# Substitutions in a nanobody directed at an FeS cluster biogenesis protein

The target is an FeS cluster biogenesis domain-containing protein from Vagococcus vulneris.

Target sequence: MIRMRLTISDDVLKVVPELKKGFVLTLNDGSNDFSSAQGCCMIGERCLLIPTDSLIEPFNIVVNSNVSKVWISKYDTMFINGNMTLDINPTAKTIMLRNDGGIIDSNVTVYKETATKVN

Starting nanobody, numbered sequentially along the chain: QVQLVESGGGSVQAGGSLRLSCAASGSTSSLNAMGWFRQAPGKEREGVAALLIPIGYTYYADSVKGRFTVSLDNAKNTVYLQMNSLKPEDTALYYCAASSLNTSRFRRPEVYNYWGQGTQVTVSA

Structure prediction before any mutation:
């Protein structure tokens, strides 16, 4: 089994309460259509959080977390792994993802686009 | 089996608005994505907008972002495409598409297994 844990700080949950219902942890690199790289090949080793309460293919690997269900893809585990923390950088006010080897991403993006319901 | 029926196409002057509808019927509880594609004469089919039904996330092509809005009426199993500030370049046959896959690859037409007949949109200068 892949050994991965994710500890999510209370400060992150205050900023992004949607994460309490579950989320995908993935790359913002164009490997998925949620990525924000808009036709320009922006170099981003940045990670992306996608709030969701349901499974989205191919994010079918569960990461053990202290708060909610977290999904990741096999592809993502090549870059995002280990004993990880999500916390707020108190100076920059950005979401930071770290593991045992250091900072994975100092400015984690949260996906926020949603459809508007109509009657 | 899912059937998709588009409506709302037509002719309009540049700067105008149209609202396309795509009503889904049949085994609609199996749908996890719906989207809009378009094809102009002599060009390849391109994705315009898409929506992940369980969570409501949306995607827009750069050429339409800010002008087009996709929305969902869950009660009617109907997806809408509100098209504002229309340009002659928006002239195309617009297709509704749906997929049973809840997938992060919703921009790719090959993940869509149901397609409508298309509705023509013509924008004159």

All structures and binding outcomes described here are computed predictions, and none has been measured experimentally.

## N102L and S104T

Combining N102L and S104T in CDR3 gives a variant that ranks far worse than the starting nanobody, which remains the template. In the template, binder N102 hydrogen-bonds to the backbone of target L55 and E57 and rests against I56. Binder S104 pairs its backbone with those of target D33 and E57, makes a further bond to the E57 backbone, and lies against F34 and F59. The variant cannot be placed reliably on the target, and the pair does not show which substitution is responsible.

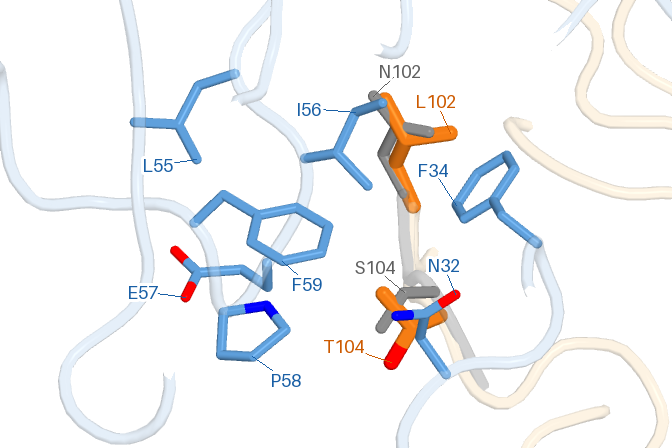
S104T and N102L near target F34, L55, I56, E57 and F59, with old side chains in gray, new ones in orange and target residues in blue. In every panel, a dashed line is a polar contact in that particular model; a bond that most other predictions lack is treated as absent in the text.

## S104F

With S104F alone, predicted binding is greatly reduced. No dependable binding arrangement emerges. Serine is small enough to let the loop approach the target backbone, and a phenyl ring probably cannot fit beside target F34 and F59 without pushing the chains apart. It also has no hydroxyl to offer the backbone of target E57.

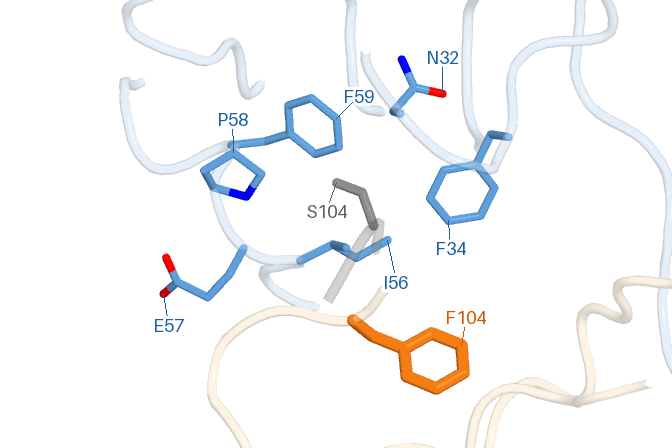
S104F laid onto the template's pose, near target F34, E57 and F59.

## P54L and F106Y

The variant carrying P54L in CDR2 and F106Y in CDR3 ranks far below the template. Binder P54 only grazes target S54, whereas binder F106 lies against target D33 and F34 and bonds to D33 through its backbone. An added hydroxyl may be hard to accommodate there, or losing proline may loosen CDR2. The variant's position is too uncertain to decide between these readings.

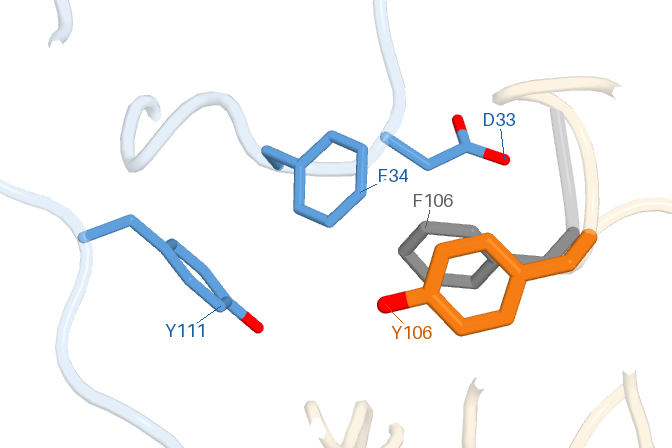
F106Y superimposed on the template's pose, with target D33, F34 and Y111.

## S104V and R105Y

Together, S104V and R105Y sharply reduce predicted binding. No credible complex is obtained. Binder R105 has only marginal contact with target D33, so suspicion falls on position 104, where valine replaces the hydroxyl-bearing side chain with a branched hydrocarbon. The loss of positive charge near an aspartate could also contribute.

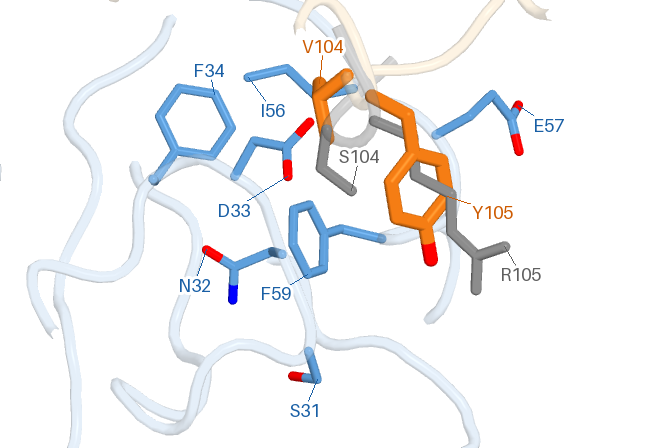
S104V and R105Y laid onto the template's pose, near target D33, F34, E57 and F59.

## Y57R and R107Y

A nanobody with Y57R and R107Y is predicted to bind much more weakly. In the template, Y57 of CDR2 contacts target F34, I50, P51, Y111 and T114 and hydrogen-bonds to the P51 backbone. Binder R107 lies against target D33 and bonds to it through its backbone. The variant, which has no well-defined placement, plausibly suffers both from bringing charge to a largely nonpolar patch and from removing it beside an acid.

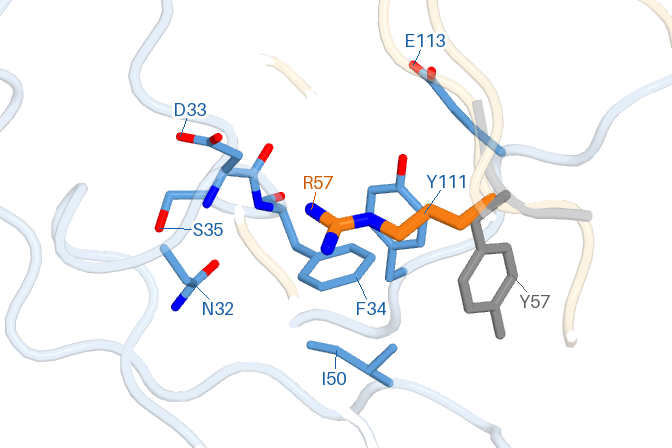
Y57R overlaid on the template's pose, with target F34, I50 and Y111.

## R107M

On its own, R107M ranks far worse than the template. Its binding geometry is unresolved. Methionine keeps a long, flexible side chain and could in principle make the same backbone bond to target D33, so the result suggests that arginine's charged tip matters next to this acidic residue.

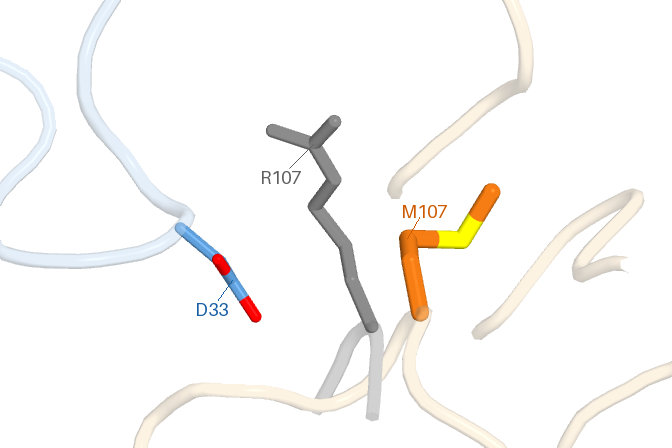
R107M laid onto the template's pose, beside target D33.

## I55W and R107Y

Predicted binding falls steeply when I55W accompanies R107Y. Binder I55, in CDR2, lightly brushes target T52, D53, S54 and I56, and tryptophan may be too large for that spot. There is no trustworthy structure to confirm this, and removing the binder's arginine from beside target D33 could be enough by itself.

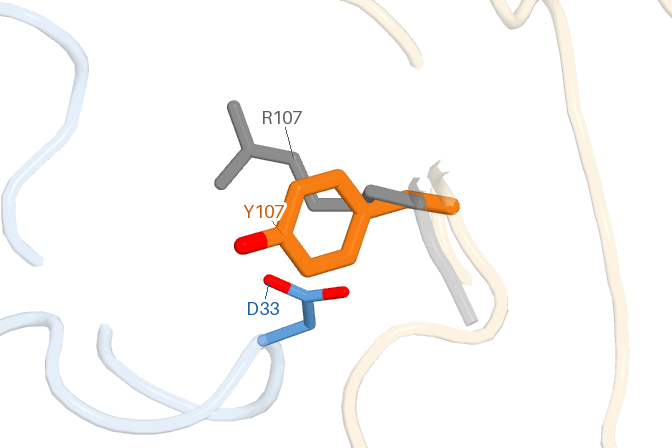
R107Y superimposed on the template's pose, next to target D33.

## R107W

The single substitution R107W also ranks far worse. The nanobody again lacks a convincing position on the target. A broad aromatic surface seems no better a replacement than methionine, which supports the inference that charge complementarity with target D33 counts for more here than hydrophobic area.

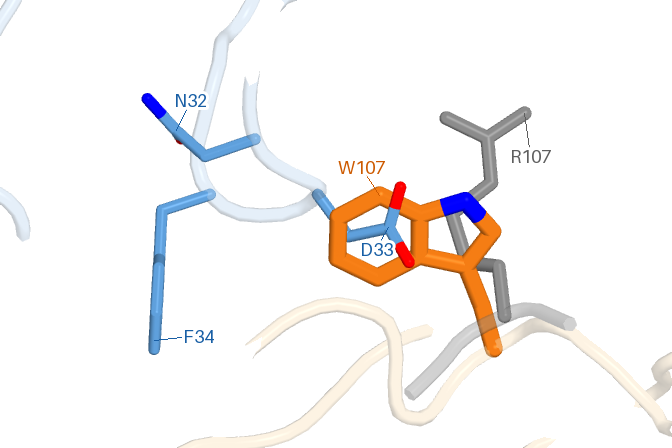
R107W overlaid on the template's pose, near target N32, D33 and F34.

## S104R

S104R is predicted to bind far more weakly than the template. Although target D33 and E57 are acidic, the serine bonds to their backbones, so a positive charge would not reproduce its role. No reliable complex results, and arginine, like phenylalanine, is probably too bulky for so close an approach.

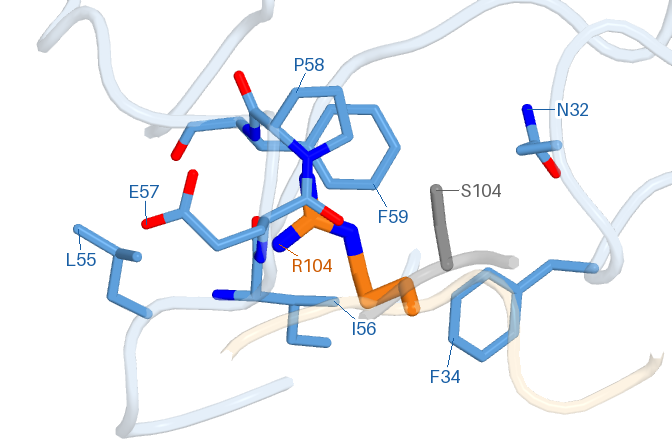
S104R laid onto the template's pose, among target F34, I56, E57 and F59.

## T58A and E110S

With T58A in CDR2 and E110S in CDR3, predicted binding is improved, and this variant becomes the template. Binder A58 retains threonine's backbone hydrogen bond to target Y111 and its contact with A115. It adds a backbone-to-backbone bond with target E113 and packing against T114, suggesting that a smaller side chain lets the chains draw closer. Binder position 110 has no persistent target contact before or after. The new contacts point to T58A, although an indirect benefit from removing the glutamate cannot be excluded.

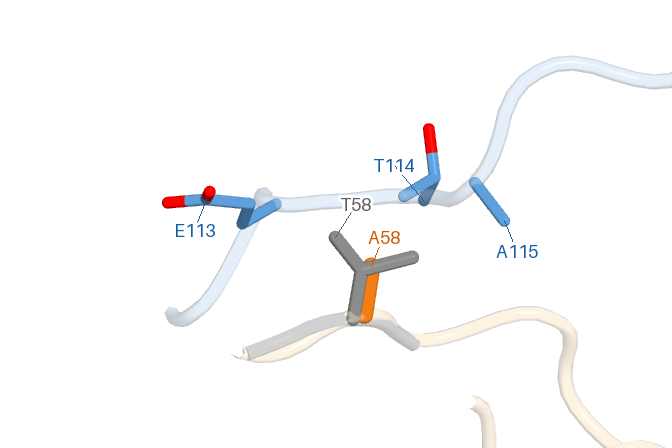
T58A alongside target E113, T114 and A115.

## S104Y and R105Y

Introducing S104Y and R105Y into the new template makes it rank far worse. In this template, binder R105 hydrogen-bonds to the backbone of target S31. The paired tyrosines may sacrifice that bond while crowding the site of binder S104, though the variant is modelled too uncertainly to show either effect.

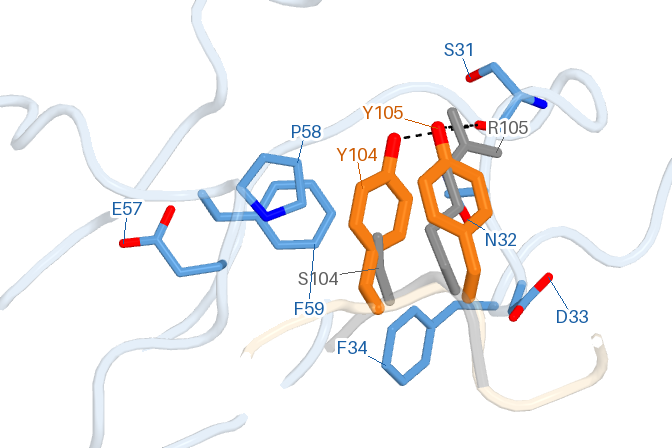
S104Y and R105Y with target S31, D33, F34, E57 and F59.

## N102L

Made alone, N102L is predicted to bind more tightly and is carried forward with T58A and E110S. Leucine gives up asparagine's hydrogen bond to the backbone of target L55 but keeps the contact with I56 and the backbone pairing with E57. Elsewhere, binder L51 loses contact with target A115, and binder A58 with target T114.

These losses do not explain a gain, but a nonpolar side chain may simply be a better partner for target I56. The result also implicates S104T in the poor ranking of the earlier N102L and S104T pair, although the template has since changed.

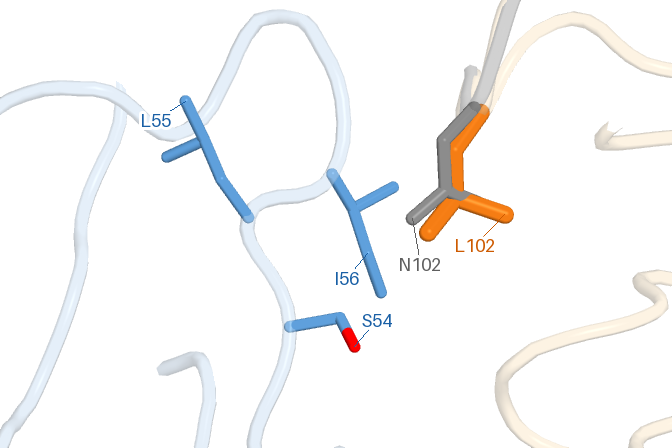
N102L beside target S54, L55 and I56.

## T103L and F106L

The CDR3 pair T103L and F106L greatly reduces predicted binding. Binder T103 only skims target I56 and E57, while binder F106 sits against target D33 and F34. Leucine at 106 stays hydrophobic but loses the flat ring that may suit target F34. With no secure placement for the variant, an effect of T103L on loop shape is also possible.

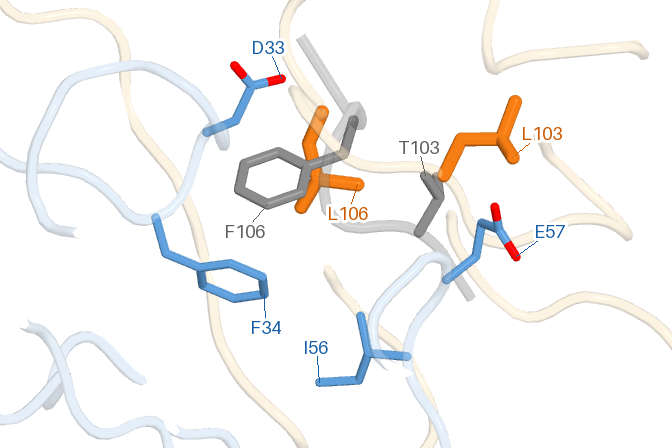
T103L and F106L laid onto the template's pose, near target D33, F34, I56 and E57.

## L52G and T103Y

L52G combined with T103Y ranks far below the template. Glycine removes the CDR2 side chain that meets target F34 and adds backbone flexibility, while tyrosine puts a large ring between binder L102 and S104. Either could disturb the interface, and the predicted complex is too doubtful to distinguish them.

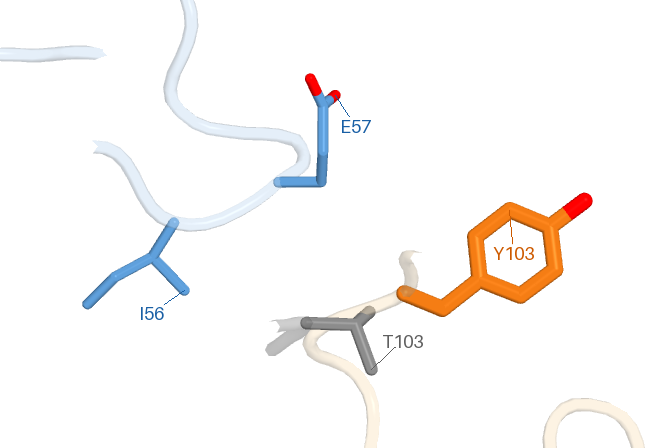
T103Y next to target I56 and E57.

## P54L and Y57N

A variant bearing P54L and Y57N is predicted to bind much more weakly. Binder L54 now makes firmer contact with target S54, and binder L51, A58 and D73 gain contacts with target A115, T114 and N119, respectively. However, binder N57 reaches only target Y111, losing tyrosine's packing against I50, P51 and T114 and its bond to the P51 backbone. Uncovering this largely hydrophobic patch appears to cost more than the scattered gains return.

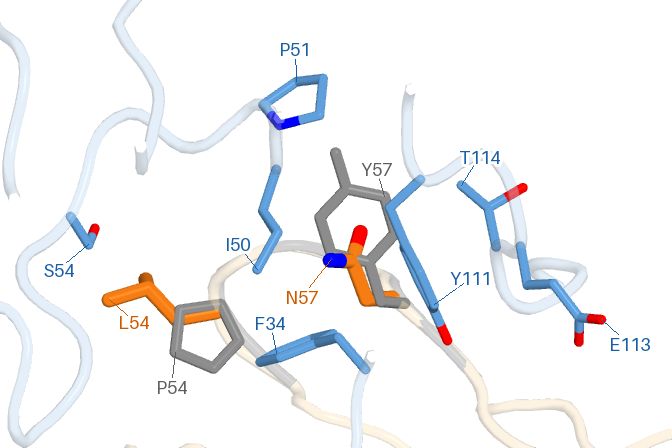
Y57N and P54L with target I50, P51, S54, Y111 and T114.

## L52F and Y57K

Pairing L52F with Y57K leaves predicted binding greatly reduced. Binder F52 keeps the contact with target F34 and extends to I56, while binder I55 shifts from target I56 to T52. Binder K57 lies against target F34 and Y111 but no longer engages I50, P51 or T114. Incomplete coverage and a charge in nonpolar surroundings are likely causes, though crowding by the new phenylalanine may share the blame.

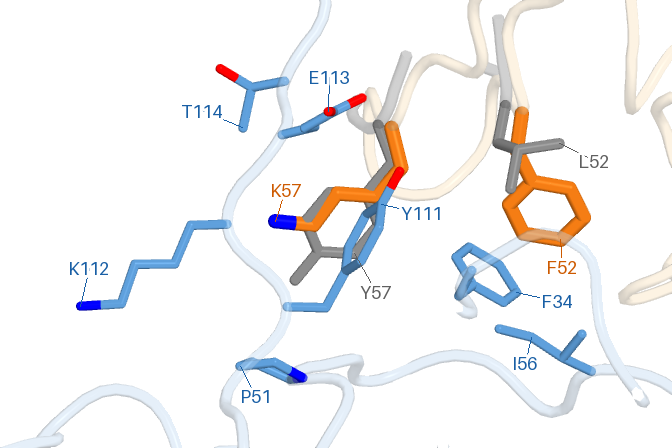
Y57K and L52F near target F34, P51, I56 and Y111.

## G56L and Y57M

The adjacent CDR2 substitutions G56L and Y57M rank better than the template, and both are kept. Binder L56 preserves glycine's backbone bond with target A115 and adds packing against K117. Binder M57 loses the hydrogen bond to target P51 and the contact with T114, yet covers F34, I50, P51 and Y111. Binder I55 also gains contact with target T52, and binder A58 regains target T114.

Unlike asparagine and lysine, methionine is nonpolar and still reaches target I50 and P51, which suggests that covering them matters more than having a ring or a hydroxyl. How the gain divides between the two substitutions is unknown.

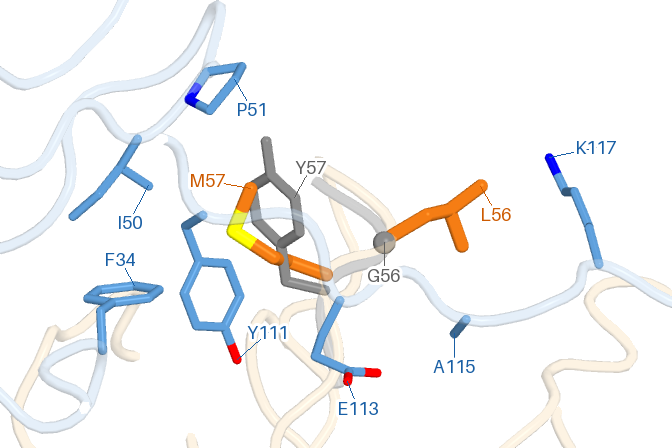
Y57M and G56L among target F34, I50, P51, Y111, A115 and K117.

## The resulting design and what the predictions favor

The best design carries G56L, Y57M, T58A, N102L and E110S. It ranks far better than the starting nanobody, and its interface is predicted with confidence.

Final sequence: QVQLVESGGGSVQAGGSLRLSCAASGSTSSLNAMGWFRQAPGKEREGVAALLIPILMAYYADSVKGRFTVSLDNAKNTVYLQMNSLKPEDTALYYCAASSLLTSRFRRPSVYNYWGQGTQVTVSA

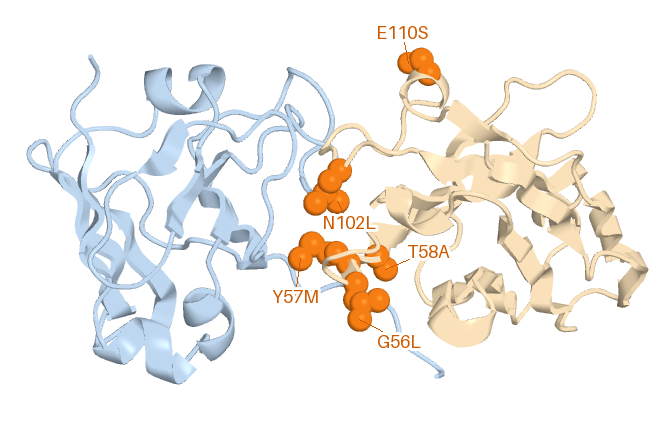
The whole final complex, with the target in pale blue, the binder in pale orange and side chains that differ from the start as orange spheres.

In CDR3, the predictions favor a close fit to the target loops around D33 and E57. This calls for the small, hydrogen-bonding serine at binder position 104 and arginine at 107, since every variant replacing either ranks far worse. Leucine is preferred to asparagine at 102, against target I56. Binder F106 and the CDR2 residue L52 both meet target F34 and are best retained, although they are changed only in pairs.

In CDR2, the favored side chain at 57 is uncharged and long enough to span target I50, P51 and Y111. Leucine at 56 and alanine at 58, each introduced with another substitution, suit the backbone pairing with target A115 and E113. Binder framework residues Y60, L72, D73 and N74 extend the interface along the same target tail, as far as N119.

The predictions argue against enlarging or branching binder position 104, removing the positive charge at 107, and placing a short polar or a positively charged side chain at 57.